The target is an archaeal transcriptional regulator of the Lrp/AsnC family.

Target sequence: MITAYFLCKARQGKLKIAANSLREHEELEDVNETLGNYDIICKGVFEDMDDLKTFIQNKLQITDGIKDTETLMVIG

Starting minibinder: SLEDAAMKLASMLGPEASIAAELILRRIAGKPYESPEEARELARRAKAFLEGEGREEFEKEFSKEEREAVLRALEEIINS

Backbone model:
Amino acid sequence: MITAYFLCKARQGKLKIAANSLREHEELEDVNETLGNYDIICKGVFEDMDDLKTFIQNKLQITDGIKDTETLMVIG
Amino acid sequence: SLEDAAMKLASMLGPEASIAAELILRRIAGKPYESPEEARELARRAKAFLEGEGREEFEKEFSKEEREAVLRALEEIINS
């Protein structure tokens, strides 16, 4: 099991779209709109590195309204 | 846990709480800011907020254990 936190930037004017789109991903547990250096911080739990990488490439990075993402993987 | 406390900080209103959450999660993940000076300054700003302007919400929404863990993590960044 791998826990990861994603720091996301939304495209201008699309914060609500991005947050709502992220909440549709089953893999994500906590989607929080923030006011800091990023617009959204969220949490996901994955079976292994391949599952995490697949999610990033196929779902996270192409999420409607998302401009940029950074992944913080918890190394246990 | 410190991770759970960081996510609670991320849910608070205010940029300083969001900055604290980011700094703590980055430290846990081993992926700090490239600039240690920037990280230290952001940590000082976040700590000052949680001990001042944000203190009431911090004390209300976080257990003593959570608050101590958050402040310790920020102090470690400040002193790094």
């Amino acid at each position: 099991m791998i826990t990861a936190y994603f720091l996301c930037k939304a495209r201008q004017g699309k914060l609500k779209i991005a947050a709502n789109s992220l909440r549709e991903h089953e893999e994500l547990e906590d989607v929080n709109e923030t006011l800091g250096n990023y617009d959204i911080i969220c949490k996901g739990v994955f079976e292994d590195m391949d599952d995490l990488k697949t999610f990033i490439q196929n779902k996270l990075q192409i999420t409607d309204g998302i401009k940029d993402t950074e992944t913080l993987m918890v190394i246990g | 846990s410190l991770e759970d406390a960081a996510m609670k900080l991320a849910s608070m209103l205010g940029p300083e709480a969001s900055i604290a959450a980011e700094l703590i999660l980055r430290r846990i993940a081993g992926k700090p800011y490239e600039s240690p000076e920037e990280a230290r300054e952001l940590a000082r700003r976040a700590k000052a907020f949680l001990e001042g302007e944000g203190r009431e919400e911090f004390e209300k929404e976080f257990s003593k254990e959570e608050r101590e863990a958050v402040l310790r993590a920020l102090e470690e960044i400040i002193n790094s």

All structures here are computed, as is every verdict on whether a mutation strengthens, weakens or preserves binding; none is measured.

## Trial 1: G14A/P15K/E38T

For the G14A/P15K/E38T variant, predicted binding strength grows greatly. Binder position 14, in the loop before helix 2, grazes target L35 as either glycine or alanine. P15, at the start of that helix, rests against L35, whereas K15 only brushes target L35 and G36. Binder position 38, in helix 3, makes no lasting contact either way. Elsewhere, binder E3 gains a hydrogen bond to target Y5.

These modest differences do not readily explain so large a gain. Replacing a glycine and a proline may change how helix 2 begins, but no one mutation can be credited. All three are carried forward.

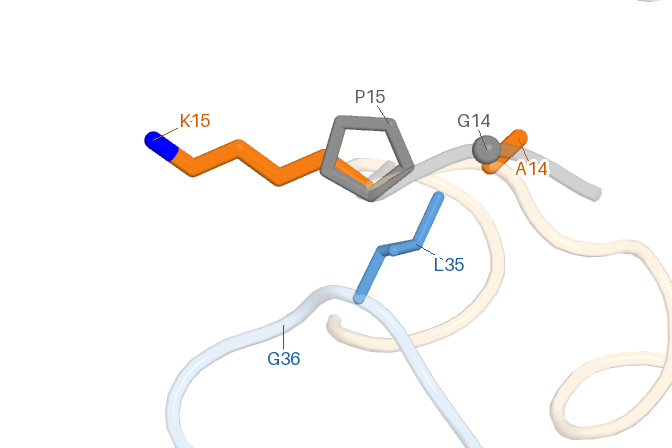
P15K and G14A beside target L35 and G36, with old side chains in gray, new ones in orange and target residues in blue. In every panel, a dashed line is a polar contact in that particular model; the description keeps to bonds found in a majority of the models.

## Trial 2: A10Y/A21P/Y33K

The way I read the prediction, A10Y/A21P/Y33K is a heavy loss for binding. In the parent, A10 in helix 1 lies against target I41, A21 in helix 2 skims the same residue, and loop residue Y33 hydrogen-bonds to target N37. The variant cannot be placed reliably on the target. Tyrosine may crowd I41 and proline may disrupt helix 2, though their effects cannot be separated. The parent stays.

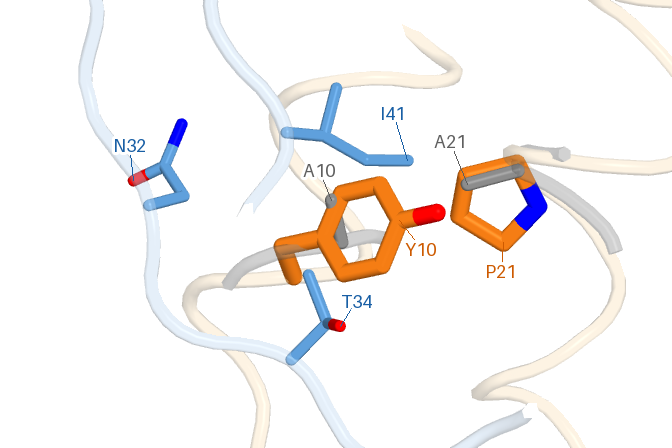
A10Y and A21P near target N32, T34 and I41.

## Trial 3: S18L/A21N/Y33F

With S18L/A21N/Y33F, the binder is expected to bind far less tightly. Leucine at helix 2 position 18 lacks the hydroxyl that bonds to the backbone of target L35. N21 puts a larger, polar group near target I41, and F33 lacks the hydroxyl for target N37. No dependable complex emerges to show which change matters, and none is kept.

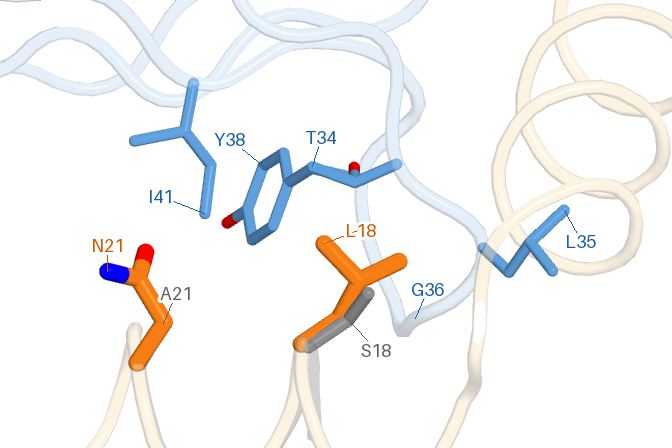
S18L and A21N, with the variant laid onto the parent's pose, near target T34, L35, G36, Y38 and I41.

## Trial 4: M7F/A14L/L25W

Computed results for M7F/A14L/L25W suggest much poorer binding to the target. The parent's M7, in helix 1, fits among target Y5, D30, I41 and C42. Its L25, in helix 2, also leans on Y5, while A14 lies at the edge of target L35. All three replacements add bulk, and the variant's position is uncertain. Two rigid rings may be too much around Y5, but that is an inference. The parent is retained.

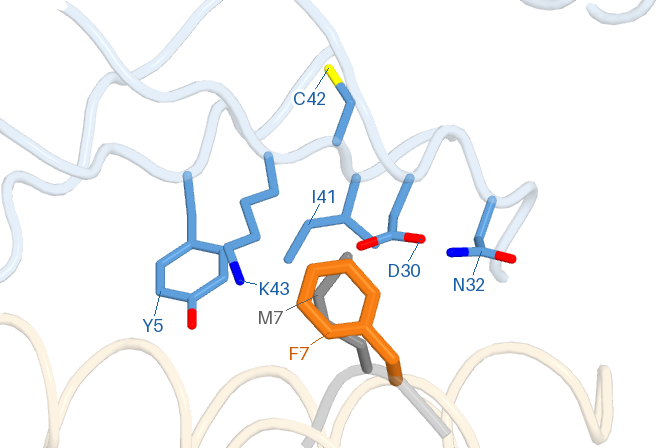
M7F among target Y5, D30, N32, I41, C42 and K43.

## Trial 5: A21P/L25E/R26H

The binder with A21P/L25E/R26H is predicted to bind far less avidly than the parent. All three sites are in helix 2. Proline interrupts helical hydrogen bonding, and glutamate puts a charge where leucine meets the ring of target Y5. Histidine is shorter than R26, which forms a salt bridge with target E70 and touches target L72. Any of these could explain the lack of a trustworthy binding pose, and the set is dropped.

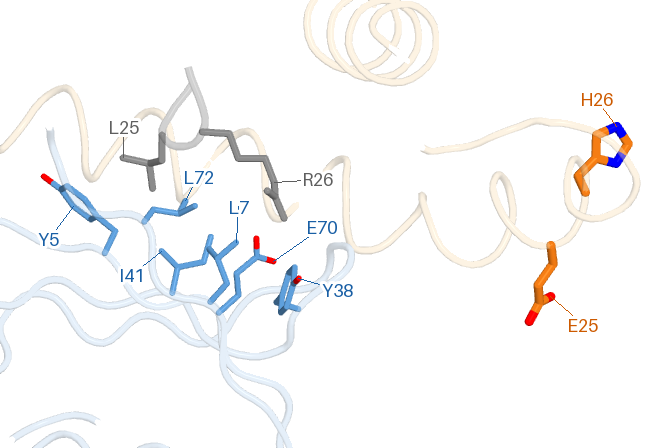
R26H and L25E, with the variant laid onto the parent's pose, near target Y5, L7, Y38, I41, E70 and L72.

## Trial 6: L25F

For the L25F variant, modelled binding strength shrinks sharply. Phenylalanine keeps leucine's contact with target Y5 and also reaches target I41. Binder M7 picks up target N32 and binder S18 settles against target L35, but binder A10 loses I41. The larger ring seems to shift how the two helices sit, so the added contacts need not mean a better fit. L25 stays.

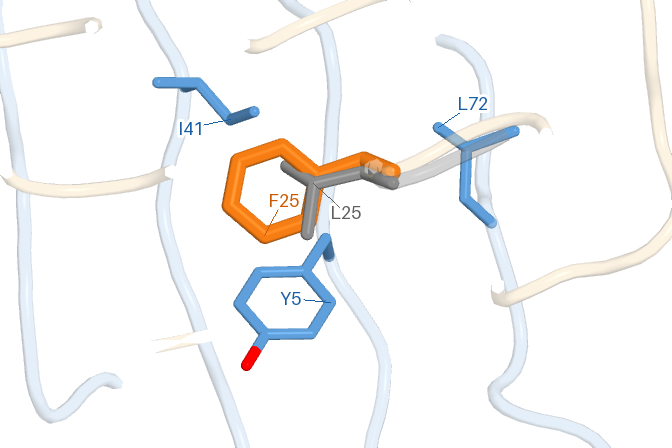
L25F beside target Y5, I41 and L72.

## Trial 7: L25M

As I read the model, L25M is a major loss for binding. Methionine also touches both target Y5 and I41, and again helix 1 is affected. Binder E3 loses its hydrogen bond and its packing with Y5, while binder M7 gives up I41 and meets target K43. Hydrophobicity alone is evidently not enough here; leucine's compact, branched shape probably leaves its neighbours room to make their own contacts. The parent is unchanged.

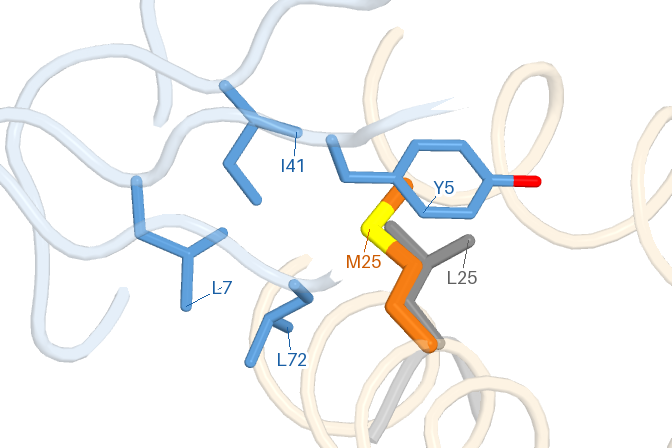
L25M beside target Y5, L7, I41 and L72.

## Trial 8: K31L

With K31L, the binder is expected to bind much less tightly. K31, in the loop after helix 2, lies along target E70 and L72, forms a salt bridge with E70 and hydrogen-bonds to the backbone of target T71. Leucine keeps only the L72 contact. This edge of the target strand appears to favor a long side chain with a positive tip, so lysine stays.

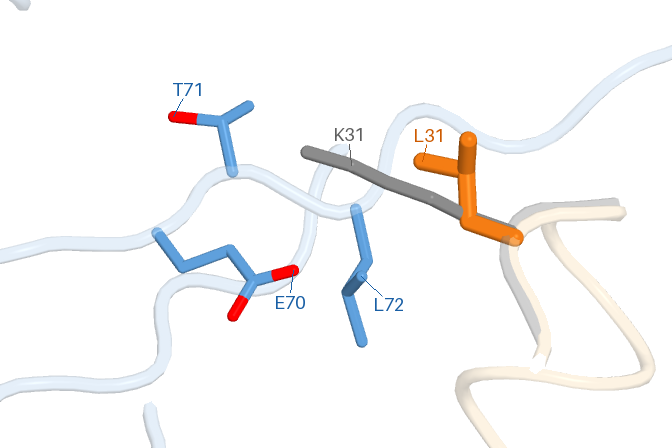
K31L next to target E70, T71 and L72.

## Trial 9: M7R/S18P/L25P

The calculation for M7R/S18P/L25P suggests far poorer binding. Arginine brings a charge to methionine's largely hydrophobic site by target Y5, I41 and C42. The two prolines fall in helix 2, replacing the serine that bonds to target L35 and the leucine that meets Y5. A distorted helix would be unsurprising, but the model settles on no credible arrangement in which to check. None is carried forward.

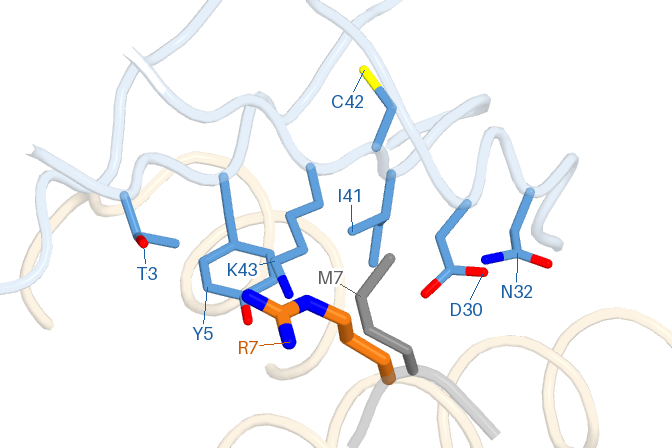
M7R, with the variant laid onto the parent's pose, among target T3, Y5, D30, N32, I41, C42 and K43.

## Trial 10: L25A

The binder with L25A should, by prediction, bind much less avidly than the parent. Alanine suits a helix but is probably too short to cover target Y5 as leucine does, and this one mutation is enough to leave the docking uncertain. Taken with L25F and L25M, it suggests that the site needs filling, and with a particular shape. L25 is kept.

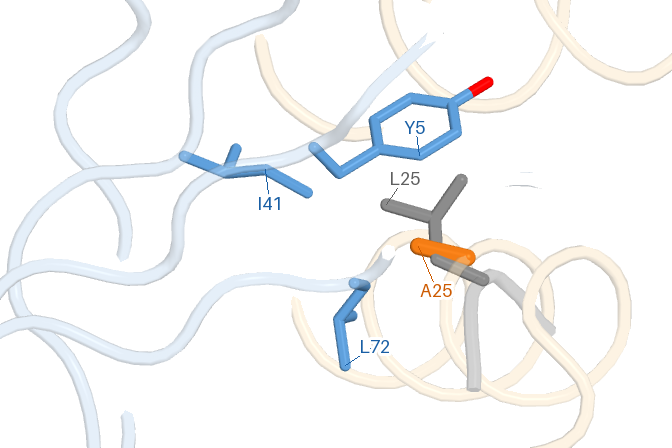
L25A near target Y5, I41 and L72.

## Trial 11: A10Q

For the A10Q variant, computed binding strength falls steeply. Glutamine retains alanine's contact with target I41, extends to target N32 and hydrogen-bonds to target T34. Meanwhile binder E3 loses its hydrogen bond to target Y5. The longer side chain may nudge helix 1 out of place, and burying an amide can cost more than one new hydrogen bond repays. Alanine stays.

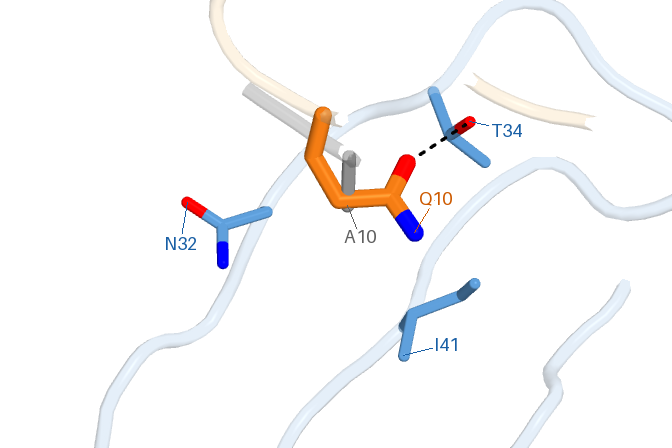
A10Q beside target N32, T34 and I41.

## Trial 12: L13P/Y33F/E61S

By my reading of the prediction, L13P/Y33F/E61S is a clear gain for binding. Binder L13, in the loop after helix 1, grazes target E33 and L35, whereas P13 grazes only L35. Binder Y33 hydrogen-bonds to target N37, which F33 merely brushes. Position 61, in helix 4, has no persistent contact before or after.

The contacts do not explain the improvement. Proline may stiffen the loop, though nothing isolates it. The Y33 hydrogen bond is at least dispensable in this combination, which becomes the parent.

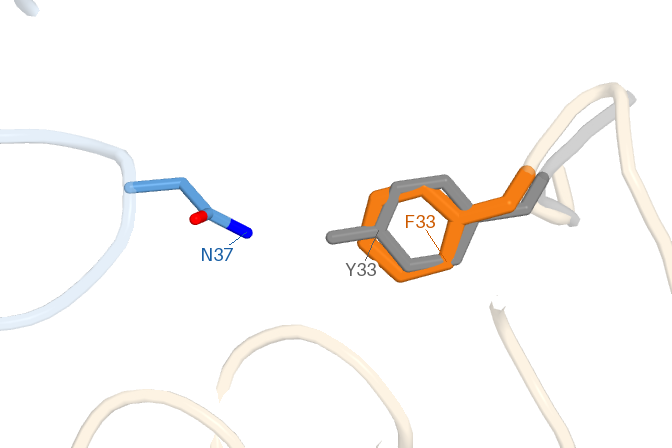
Y33F beside target N37.

## Trial 13: A10R/R26H/K31F

With A10R/R26H/K31F, the binder is expected to bind far more weakly. Arginine needs much more room than A10, which now nestles against target N32 and I41. The other two mutations remove both of the binder's salt bridges to target E70, and phenylalanine cannot reproduce K31's hydrogen bond to target T71. The variant has no reliable placement. Its result agrees with A10Q and K31L, but leaves histidine's share unknown. The parent stands.

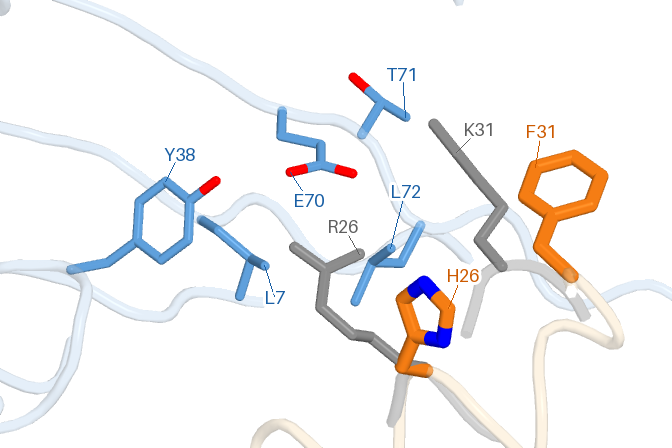
K31F and R26H, with the variant laid onto the parent's pose, near target L7, Y38, E70, T71 and L72.

## Trial 14: E3N/S18A/F33I

Modelling E3N/S18A/F33I suggests much poorer binding to the target. In helix 1, N3 preserves glutamate's hydrogen bond and packing with target Y5. A18 still touches target L35 but loses serine's hydrogen bond to its backbone, and binder K15 loses its own hold on L35. I33 gives up phenylalanine's faint contact with target N37. A looser grip on the L35 loop is a plausible cause, although S18A is not tested alone. All three are discarded.

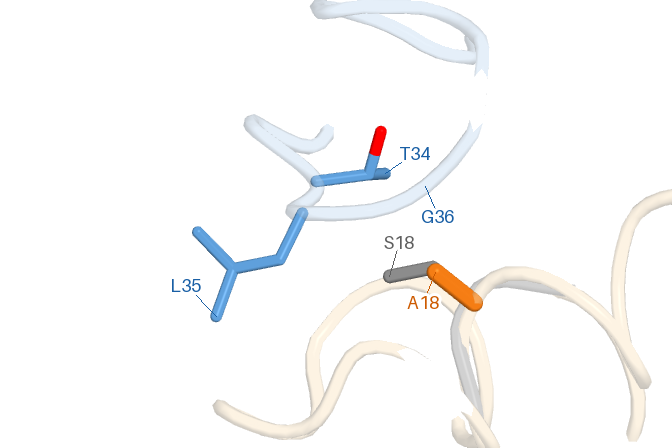
S18A beside target T34, L35 and G36.

## Trial 15: R26Y

The binder with R26Y is predicted to bind more avidly than the parent. Arginine's salt bridge with target E70 goes, but tyrosine stays against target L72, also presses on target L7 and E70, and hydrogen-bonds to target Y38. Nearby, binder E22 gains packing with target G36 and N37 and a hydrogen bond to the N37 backbone. Binder K31 loses its hydrogen bond to target T71 but still pairs with E70.

The ring probably suits the patch between the two leucines better than a charged group does, with its hydroxyl finding a partner at the rim. R26Y is carried forward.

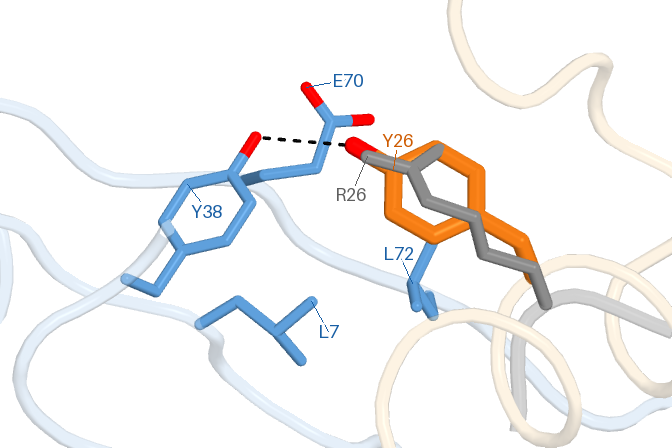
R26Y among target L7, Y38, E70 and L72.

## Trial 16: E3Y/S11M/E22Q

For the E3Y/S11M/E22Q variant, predicted binding strength drops greatly. The parent's E3 hydrogen-bonds to target Y5 and touches target V74, while S11, also in helix 1, skims target N32. E22, in helix 2, lies against target L7, G36, N37 and Y38, bonding to the N37 side chain and the backbones of N37 and Y38.

Glutamine trades one accepting oxygen for a donor, which could upset that network, and the other two mutations add bulk. With the binding pose unresolved, the cause remains open. The parent is kept.

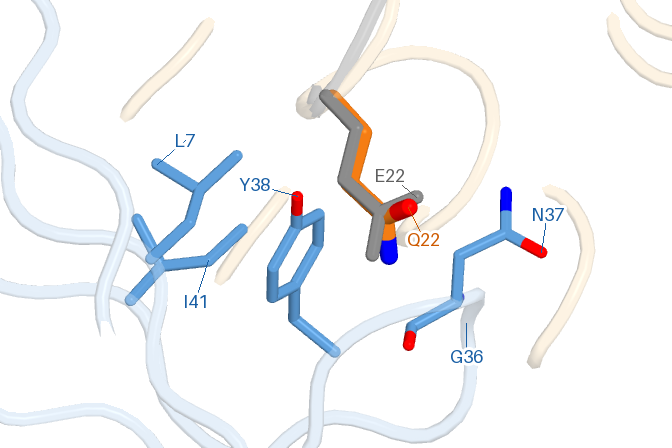
E22Q, with the variant laid onto the parent's pose, near target L7, G36, N37, Y38 and I41.

## What the predictions favor

The best design overall comes from trial 15 and carries L13P/G14A/P15K/R26Y/Y33F/E38T/E61S. It is predicted to bind far better than the starting design, with a confidently modelled interface.

Final sequence: SLEDAAMKLASMPAKEASIAAELILYRIAGKPFESPETARELARRAKAFLEGEGREEFEKSFSKEEREAVLRALEEIINS

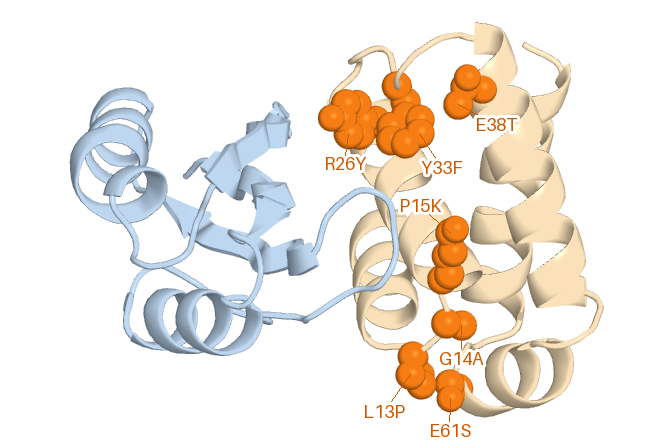
The final complex, with the target in pale blue, the binder in pale orange and side chains that differ from the start as orange spheres.

On the target's strands, the predictions favor closely fitted hydrophobic side chains. Around target Y5 and I41, that means leucine at binder position 25, methionine at 7 and a small residue at 10, with E3 hydrogen-bonding to Y5. Binder I28 and A29 cover target V74 and L72, although neither was varied. Tyrosine is preferred to arginine at 26, where it spans target L7 and L72 and bonds to Y38.

At the edges, the models favor well-placed polar groups: serine at binder position 18 for the target's L35 backbone, glutamate at 22 for its N37 and Y38 loop, and lysine at 31 for its E70. The evidence for K31 comes from a single mutation, whereas S18, E22 and M7 were changed only in combinations.

The predictions argue against replacing L25, enlarging A10 or removing the charge of K31. Every combination placing a proline within helix 2 also fares badly. Extra contacts deserve caution when they come at the expense of helix 1's existing hold on target Y5 and I41.